# Fitting a nanobody to a helix of acylphosphatase

A methionine juts from a helix of Eubacterium acylphosphatase, its greasy side chain flanked by aromatic rings and charges of both signs. This is the site faced by a series of nanobody variants. Every structure and binding outcome here is a computer prediction, and none is a measurement.

The target: MKLVRKHIIFKGRVQGVGFRYFCYTEANKMNLTGYVRNLYDGNVEMEVQGDYRDVEMYIFRIKQGDYFIRVDEAEVTDMKVKEESCFQIK

The starting nanobody: QLQLVESGGGLVQAGGSMRLSCAASGSIRDYIMGWHRQAPGKQRELVAAISDRYAGYDDSVKGRFTISRDNTKNTVYLQMNSLKVEDTAVYYCARFNESSHSWAYWGQGTQVTVSS

Folding the sequences together gives this model.
């Protein structure tokens, strides 16, 4: 098991469409920790942490979106892991 | 260098089933593997991906397609049920390269044609 933490900026139709809750529920299904929050520019910021393969599968799921959610771009950057026990909507 | 070879495609009637195989020339253990498809005039799209713990699907195939893997045979499968004409495409197997955050080692593809 190799823990990673990713910082992600999501662009697209990602605010006002239930996206943060979608990210939260999917993260809990995969036992990932981190947070998701809206930015004032219309984008969404996330930090997500867990096993490196689970994090990549999670990113694939989130980028596929759903009927109301359209992710046009995800800017992913590696960062240091943190002690963390939950995934939060901020 | 890893080589991936897709097989199992062909002609099938709508509502039918088909199983695709992706044989790897080396170990696929510990890698995310994926099936993609490209219809004529369209961009290649991810259909399904699989890790050691999770499988994920494009909404258009969810409930109809199942991705699976056999690491002892270095093979990935795509079971396709309830096929629709819009599933007609060339299906490609690829391995996810975590360091470049991109799909790599694309096979040559296998044609799936669904007739009405």
């Amino acid at each position: 098991m190799k823990l990673v933490r990713k910082h992600i900026i999501f662009k697209g139709r990602v605010q006002g469409v239930g996206f943060r809750y979608f990210c939260y529920t999917e993260a809990n299904k995969m036992n990932l920790t981190g947070y998701v929050r809206n930015l004032y520019d219309g984008n969404v910021e996330m930090e997500v942490q867990g096993d490196y393969r689970d994090v990549e599968m999670y990113i694939f799921r989130i980028k596929q979106g759903d009927y109301f959610i359209r992710v046009d771009e995800a800017e992913v950057t590696d960062m240091k892991v943190k002690e963390e026990s939950c995934f939060q909507i901020k | 260098q890893l080589q991936l070879v897709e097989s199992g495609g062909g002609l099938v009637q709508a509502g039918g089933s088909m199983r695709l195989s992706c044989a790897a020339s080396g170990s696929i253990r510990d890698y995310i593997m994926g099936w993609h498809r490209q219809a004529p005039g369209k961009q290649r799209e991810l259909v399904a991906a699989i890790s050691d713990r999770y499988a994920g699907y494009d909404d258009s195939v969810k409930g109809r397609f199942t991705i699976s893997r056999d690491n002892t045979k270095n093979t990935v499968y795509l079971q396709m049920n309830s096929l629709k004409v819009e599933d007609t495409a060339v299906y490609y197997c690829a391995r996810f390269n975590e360091s470049s955050h991109s799909w790599a080692y694309w096979g040559q593809g296998t044609q799936v044609t669904v007739s009405s």

Numbering runs sequentially along each chain, without an antibody scheme. At the start, binder Ile32, Ala49, Ser51 and Tyr54 surround that methionine, target Met57. Binder Asp30 and Asp52 pair with target Arg53, while CDR3, the third binding loop, reaches target Tyr52, Glu56 and Ile59. Every edit is made to the binder, on the running best.

## Round 1

What happens to binding with methionine in place of Ile50? It is predicted to stay put, so the start remains the running best. Either side chain at this CDR2 position only grazes target Met57.

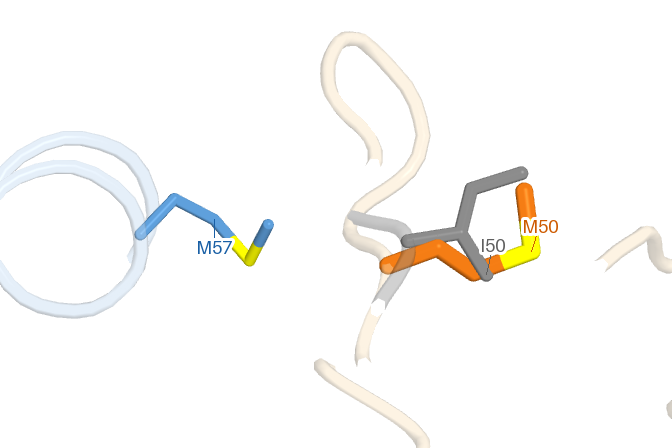
Methionine in place of Ile50 near target Met57, with the old side chain gray, the new one orange and target residues blue. In every panel, a dashed line is a polar contact in that particular model; the text goes by what most predictions agree on, which may be fewer bonds.

## Round 2

Is affinity likely to rise or fall with serine in place of Asp30, isoleucine in place of Phe96 and histidine in place of Glu98? It is predicted to fall sharply, and the edits are dropped. Asp30 in CDR1 forms a salt bridge with target Arg53, while the CDR3 pair rests against target Glu56 and Tyr52. The variant has no reliable placement, and no single edit can be blamed.

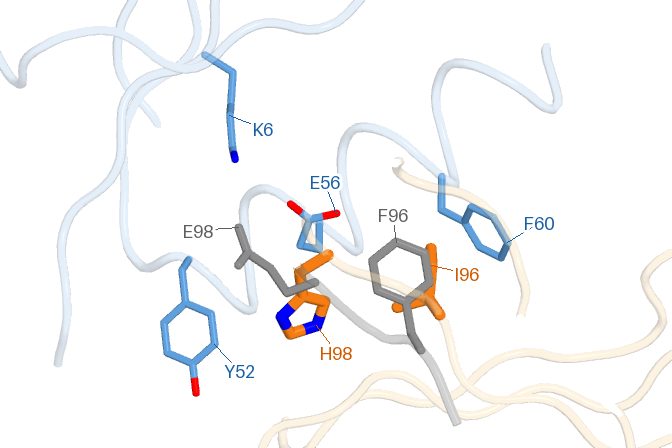
Histidine in place of Glu98 and isoleucine in place of Phe96, with target Lys6, Tyr52, Glu56 and Phe60.

## Round 3

Would threonine in place of Ala55 make the nanobody bind any differently? Yes, it is predicted to bind more strongly, and it becomes the running best. Both versions of this CDR2 residue merely brush target Met57, so the contacts do not explain the gain.

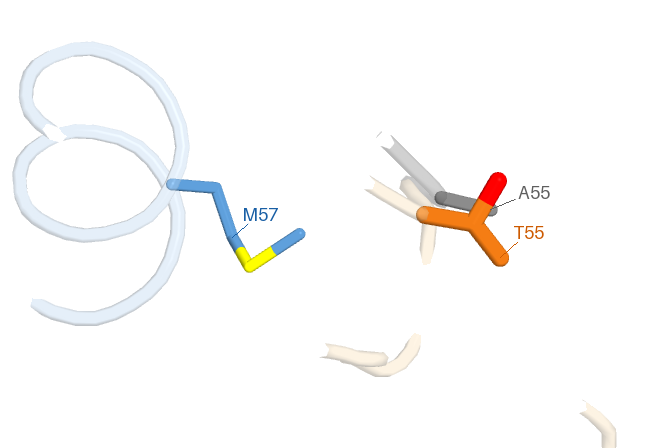
Threonine in place of Ala55, beside target Met57.

## Round 4

Does binding improve with phenylalanine in place of Ile32, tryptophan in place of Tyr54 and tyrosine in place of His101? Yes, predicted binding goes up, and all three carry forward.

Phe32 in CDR1 covers target Arg53, Glu56 and Met57, as isoleucine does. Trp54 in CDR2 keeps target Met30 and Met57 but trades Asp54 for Lys29. In CDR3, His101 enters the round hydrogen-bonded to target Lys6 and Asp78, whereas tyrosine lies against Lys6 and Glu56 and bonds to the latter. Contacts shift elsewhere too: binder Thr55 gains a backbone hydrogen bond with target Arg61, and binder Arg53 loses its salt bridge to target Asp54. The credit cannot be divided among the edits.

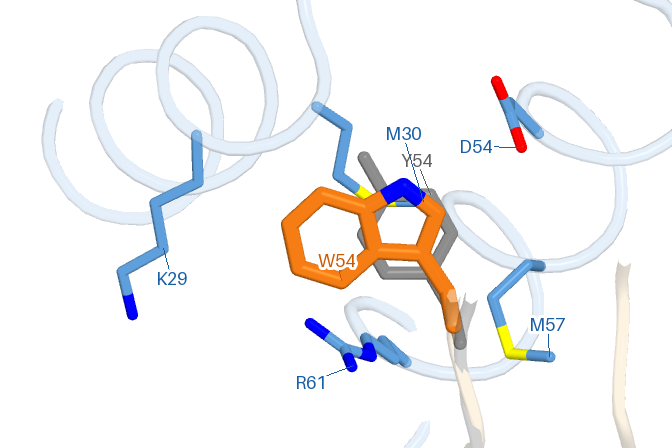
Tryptophan in place of Tyr54, among target Lys29, Met30, Asp54, Met57 and Arg61.

## Round 5

Is the binder worse with tyrosine in place of Trp54, glycine in place of Phe96 and histidine in place of Tyr101? No, it is predicted to bind better, making this the running best.

The restored Tyr54 lies against target Met30, Asp54, Met57 and Arg61. His101 hydrogen-bonds to target Glu56 and touches Ile59 and Val76. Gly96 gives up the ring's contact with target Glu56, but binder Phe32 gains packing and a backbone hydrogen bond with target Tyr52, and the salt bridge to target Asp54 returns. The loops may settle better in this combination, though no edit is isolated.

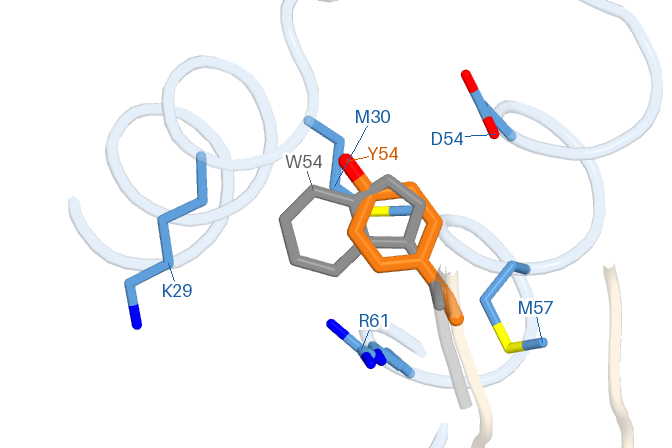
Tyrosine in place of Trp54, among target Lys29, Met30, Asp54, Met57 and Arg61.

## Round 6

Is binding tighter or looser with threonine in place of Ser99? Neither: computed affinity roughly matches the running best, which keeps serine. This CDR3 position exchanges a hydrogen bond to target Lys2 for a backbone one with Lys6, plausibly an even trade.

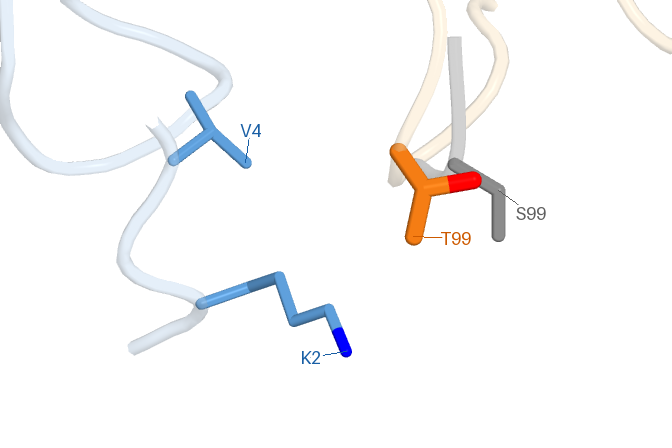
Threonine in place of Ser99, near target Lys2 and Val4.

## Round 7

What happens with glutamine in place of Ala49, tyrosine in place of Thr55 and methionine in place of His101? Predicted binding decreases steeply, and none is kept. Ala49 nestles against target Met57 and Phe60, where glutamine may not fit. Thr55 has a backbone bond with target Arg61, and methionine cannot reproduce histidine's side-chain hydrogen bonding near target Glu56. Without a trustworthy bound structure, the cause stays open.

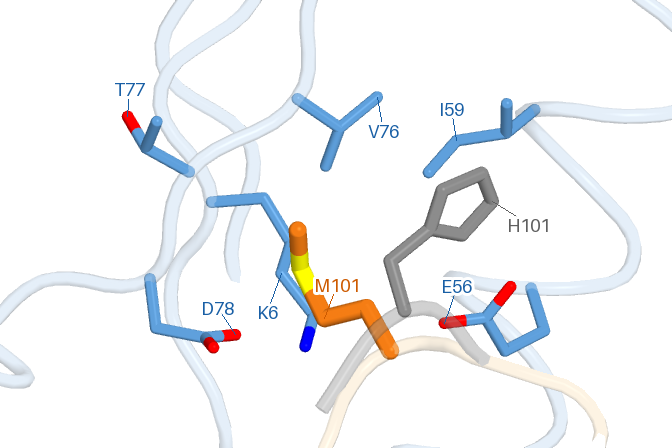
Methionine in place of His101, overlaid on the earlier pose near target Lys6, Glu56, Ile59 and Val76.

## Round 8

Is serine in place of Gly96 likely to gain or lose affinity? A large loss is predicted, so glycine stays. Gly96 hardly meets target Tyr52, and the variant cannot be placed with confidence, so contacts offer no explanation. Size alone is a poor guide, since earlier running bests hold phenylalanine here.

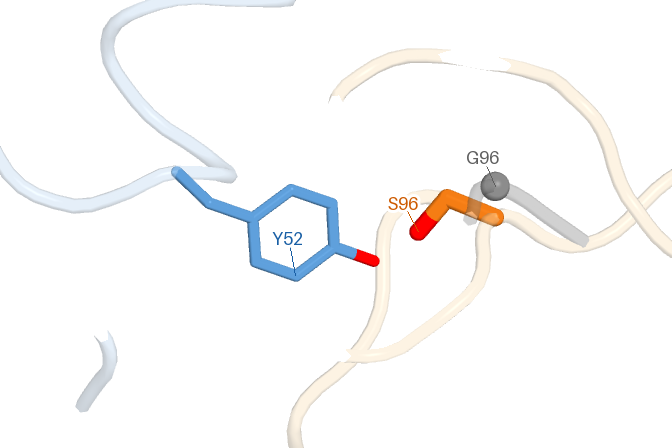
Serine in place of Gly96, overlaid on the earlier pose beside target Tyr52.

## Round 9

Would glycine in place of Ser100 change binding? Yes, modelled binding is far weaker, with no dependable pose, and serine stays. Ser100 only skims target Lys6, Glu56 and Asp78. Glycine may loosen CDR3 next to His101, an effect that direct contacts would not reveal.

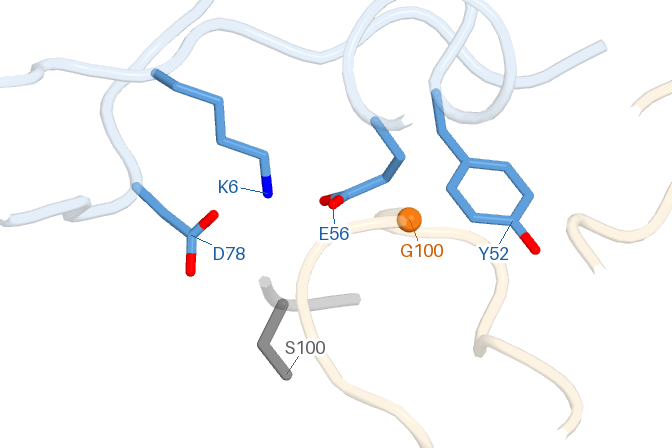
Glycine in place of Ser100, overlaid on the earlier pose with target Lys6, Tyr52, Glu56 and Asp78.

## Round 10

Does tyrosine in place of Asp52 improve binding? No, it is predicted to bind far worse and is set aside. This CDR2 aspartate forms a salt bridge with target Arg53, despite lying near the like-charged target Asp54. The variant's placement is uncertain, but a bulky neutral ring probably sacrifices more attraction than it relieves repulsion.

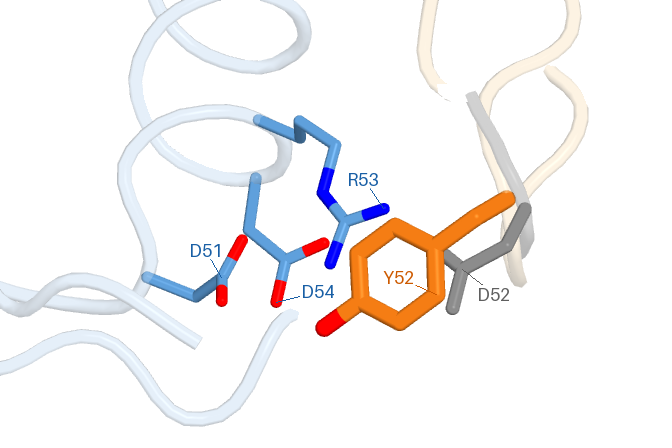
Tyrosine in place of Asp52, near target Asp51, Arg53 and Asp54.

## Round 11

Is the binder worse with phenylalanine in place of His101? Yes, much worse in the prediction, which finds no convincing arrangement, so histidine remains. Both histidine and tyrosine here can donate a hydrogen bond to target Glu56. Phenylalanine offers a ring with no donor, suggesting that the polar group matters.

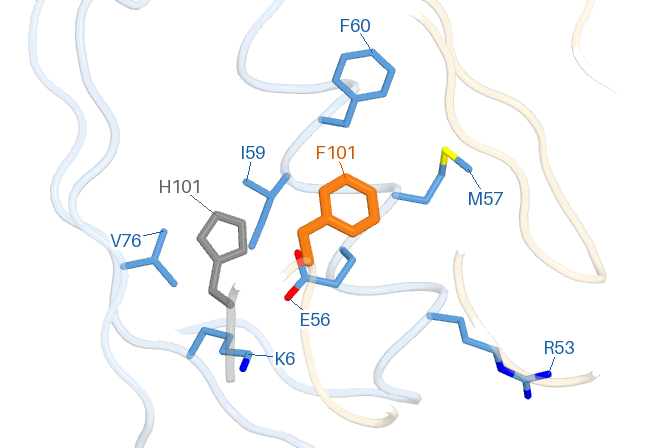
Phenylalanine in place of His101, overlaid on the earlier pose near target Lys6, Glu56, Ile59 and Val76.

## Round 12

Does histidine in place of Phe32 give a tighter or looser binder? A far looser one is predicted, with no settled pose, and phenylalanine stays. Phe32 spans target Tyr52, Arg53, Glu56 and Met57. Since isoleucine also serves here, the likely trouble is histidine's polarity in a spot suited to hydrophobic packing.

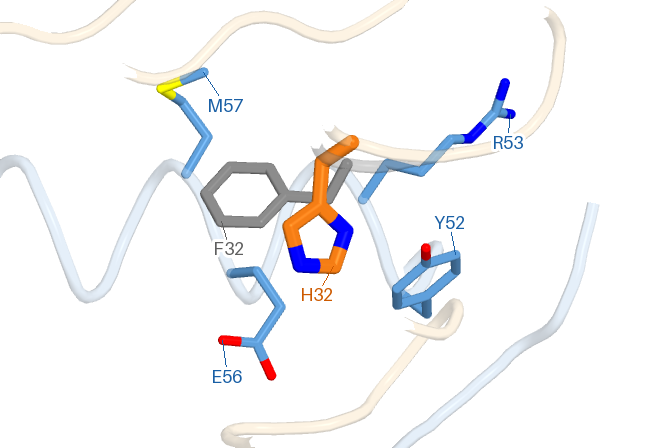
Histidine in place of Phe32, overlaid on the earlier pose against target Tyr52, Arg53, Glu56 and Met57.

## Round 13

What happens with isoleucine in place of Phe32, aspartate in place of Gly96 and arginine in place of Ser99? Predicted binding holds about level, and the running best is unchanged. Ile32 lets go of target Tyr52, while Asp96 picks it up through packing and a hydrogen bond. Arg99 leaves target Lys2 for Val4 and a backbone bond with Lys6. Binder Asp30 loses its salt bridge, and binder Tyr54 and Thr55 lose target Arg61, so gains and losses may cancel.

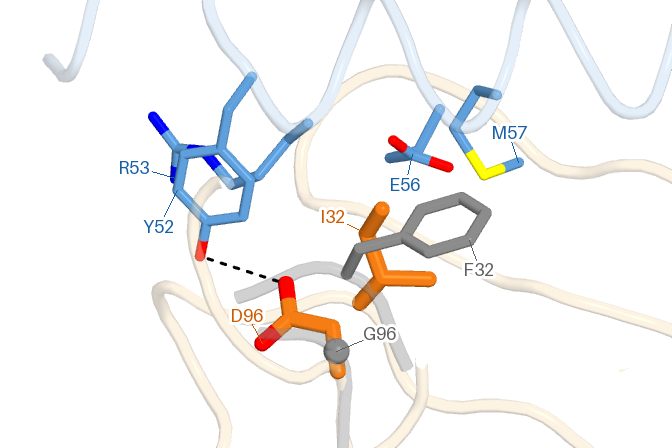
Isoleucine in place of Phe32 and aspartate in place of Gly96, with target Tyr52, Arg53, Glu56 and Met57.

## Round 14

Is affinity likely to rise or fall with valine in place of Tyr31, isoleucine in place of Gly56 and phenylalanine in place of Gly96? It is expected to fall a long way, and the edits are discarded. The original residues make only glancing contact: Tyr31 with target Tyr52 and Arg53, Gly56 with target Met57 and Phe60, and Gly96 with target Tyr52. Crowding or altered loop shape is possible, but there is no reliable structure to show it.

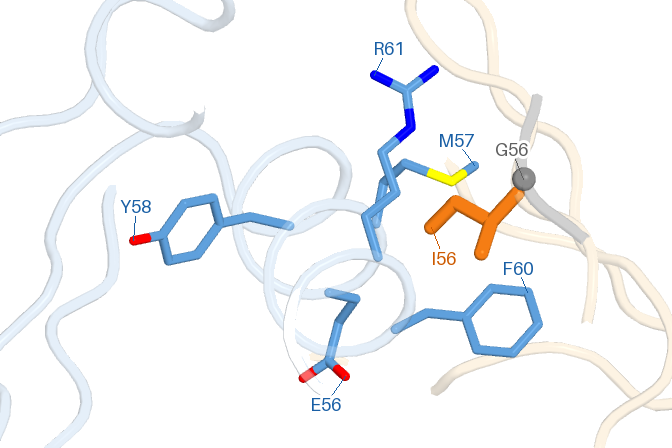
Isoleucine in place of Gly56, overlaid on the earlier pose near target Met57, Phe60 and Arg61.

## Round 15

Would lysine in place of the binder's Arg53 make any difference? Yes, predicted binding is stronger, and this becomes the running best. Arginine at this CDR2 position pairs with target Asp54 but also sits close to the target's own Arg53. Lysine keeps the salt bridge without that close approach of positive charges, which probably explains the gain.

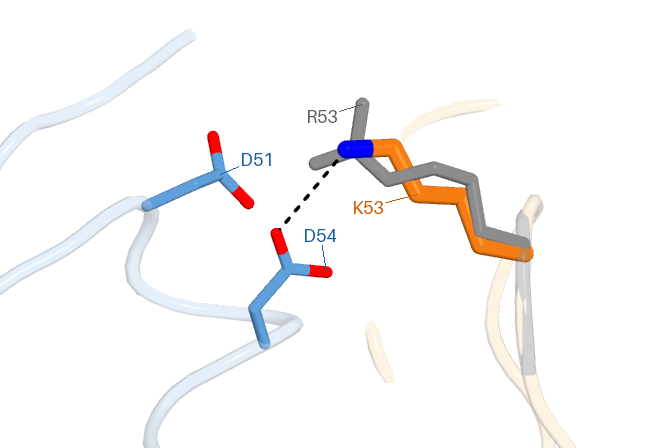
Lysine in place of binder Arg53, near target Asp51 and Asp54.

## Round 16

Does valine in place of Tyr54 help binding? No, computed binding is far worse, with no credible pose, and tyrosine stays. Its ring stretches across target Met30, Met57 and Arg61. Tryptophan also reaches both methionines, whereas valine is probably too short to bridge them.

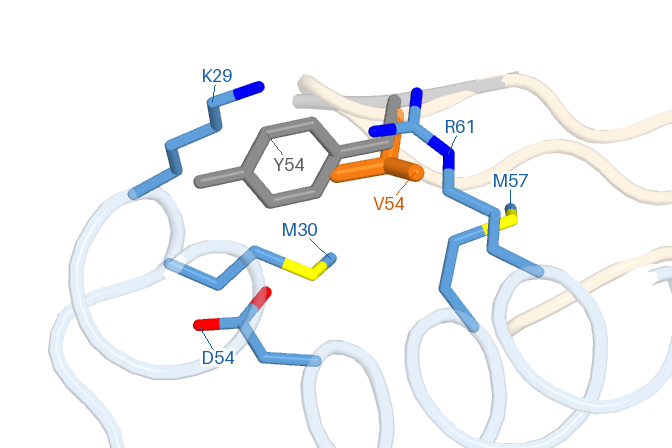
Valine in place of Tyr54, overlaid on the earlier pose among target Met30, Asp54, Met57 and Arg61.

## Round 17

Is the binder worse with aspartate alone in place of Gly96? Yes, it is predicted to bind far worse, so glycine remains. Asp96 gains packing and a hydrogen bond with target Tyr52. However, binder Phe32 loses target Arg53, and binder His101 loses both its bond to target Glu56 and its contact with Ile59. The local gain seems to disturb more valuable contacts. Aspartate is tolerated alongside Ile32 and Arg99 in round 13, so its effect appears to depend on its surroundings.

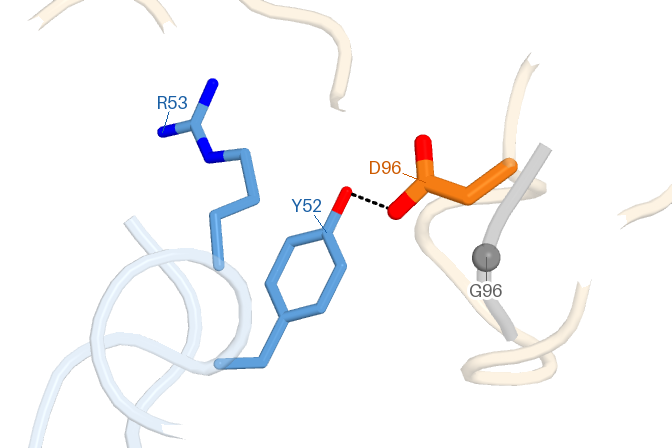
Aspartate in place of Gly96, near target Tyr52 and Arg53.

## What this target wants

The best design overall comes from round 15 and is predicted to bind far better than the start. It differs by Phe32, Lys53, Thr55 and Gly96.

Its sequence: QLQLVESGGGLVQAGGSMRLSCAASGSIRDYFMGWHRQAPGKQRELVAAISDKYTGYDDSVKGRFTISRDNTKNTVYLQMNSLKVEDTAVYYCARGNESSHSWAYWGQGTQVTVSS

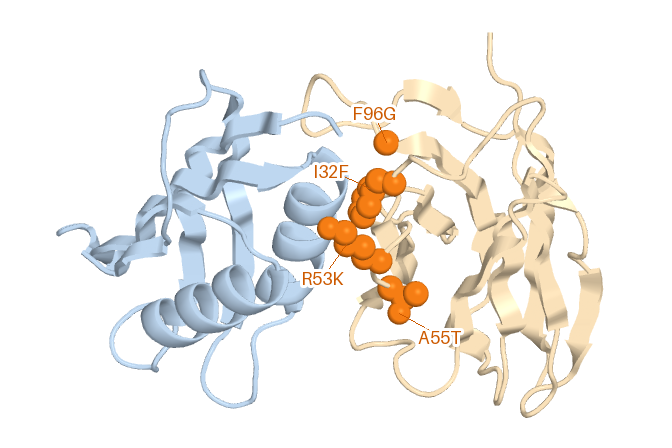
The final complex, with the target pale blue, the binder pale orange and side chains that differ from the start as orange spheres.

The predictions favor a hydrophobic cover over target Met57: phenylalanine or isoleucine at binder position 32, and a large aromatic at 54 that also reaches target Met30. Binder Leu46 and the small Ala49 extend that cover to target Phe60, though neither is tested alone.

Around it, they favor matched charges, with binder Asp30 and Asp52 facing target Arg53, and lysine at binder position 53 facing target Asp54. Binder position 101 does best with a ring that can donate a hydrogen bond to target Glu56, and threonine is preferred to alanine at 55.

The changes to avoid in the binder, by these predictions, are a polar ring at 32, a short side chain at 54, a nonpolar one at 101 and loss of the acid at 52. Gly96 and Ser100 are also best left alone in this design: they scarcely touch the target, yet each single edit tried there costs a great deal of predicted affinity.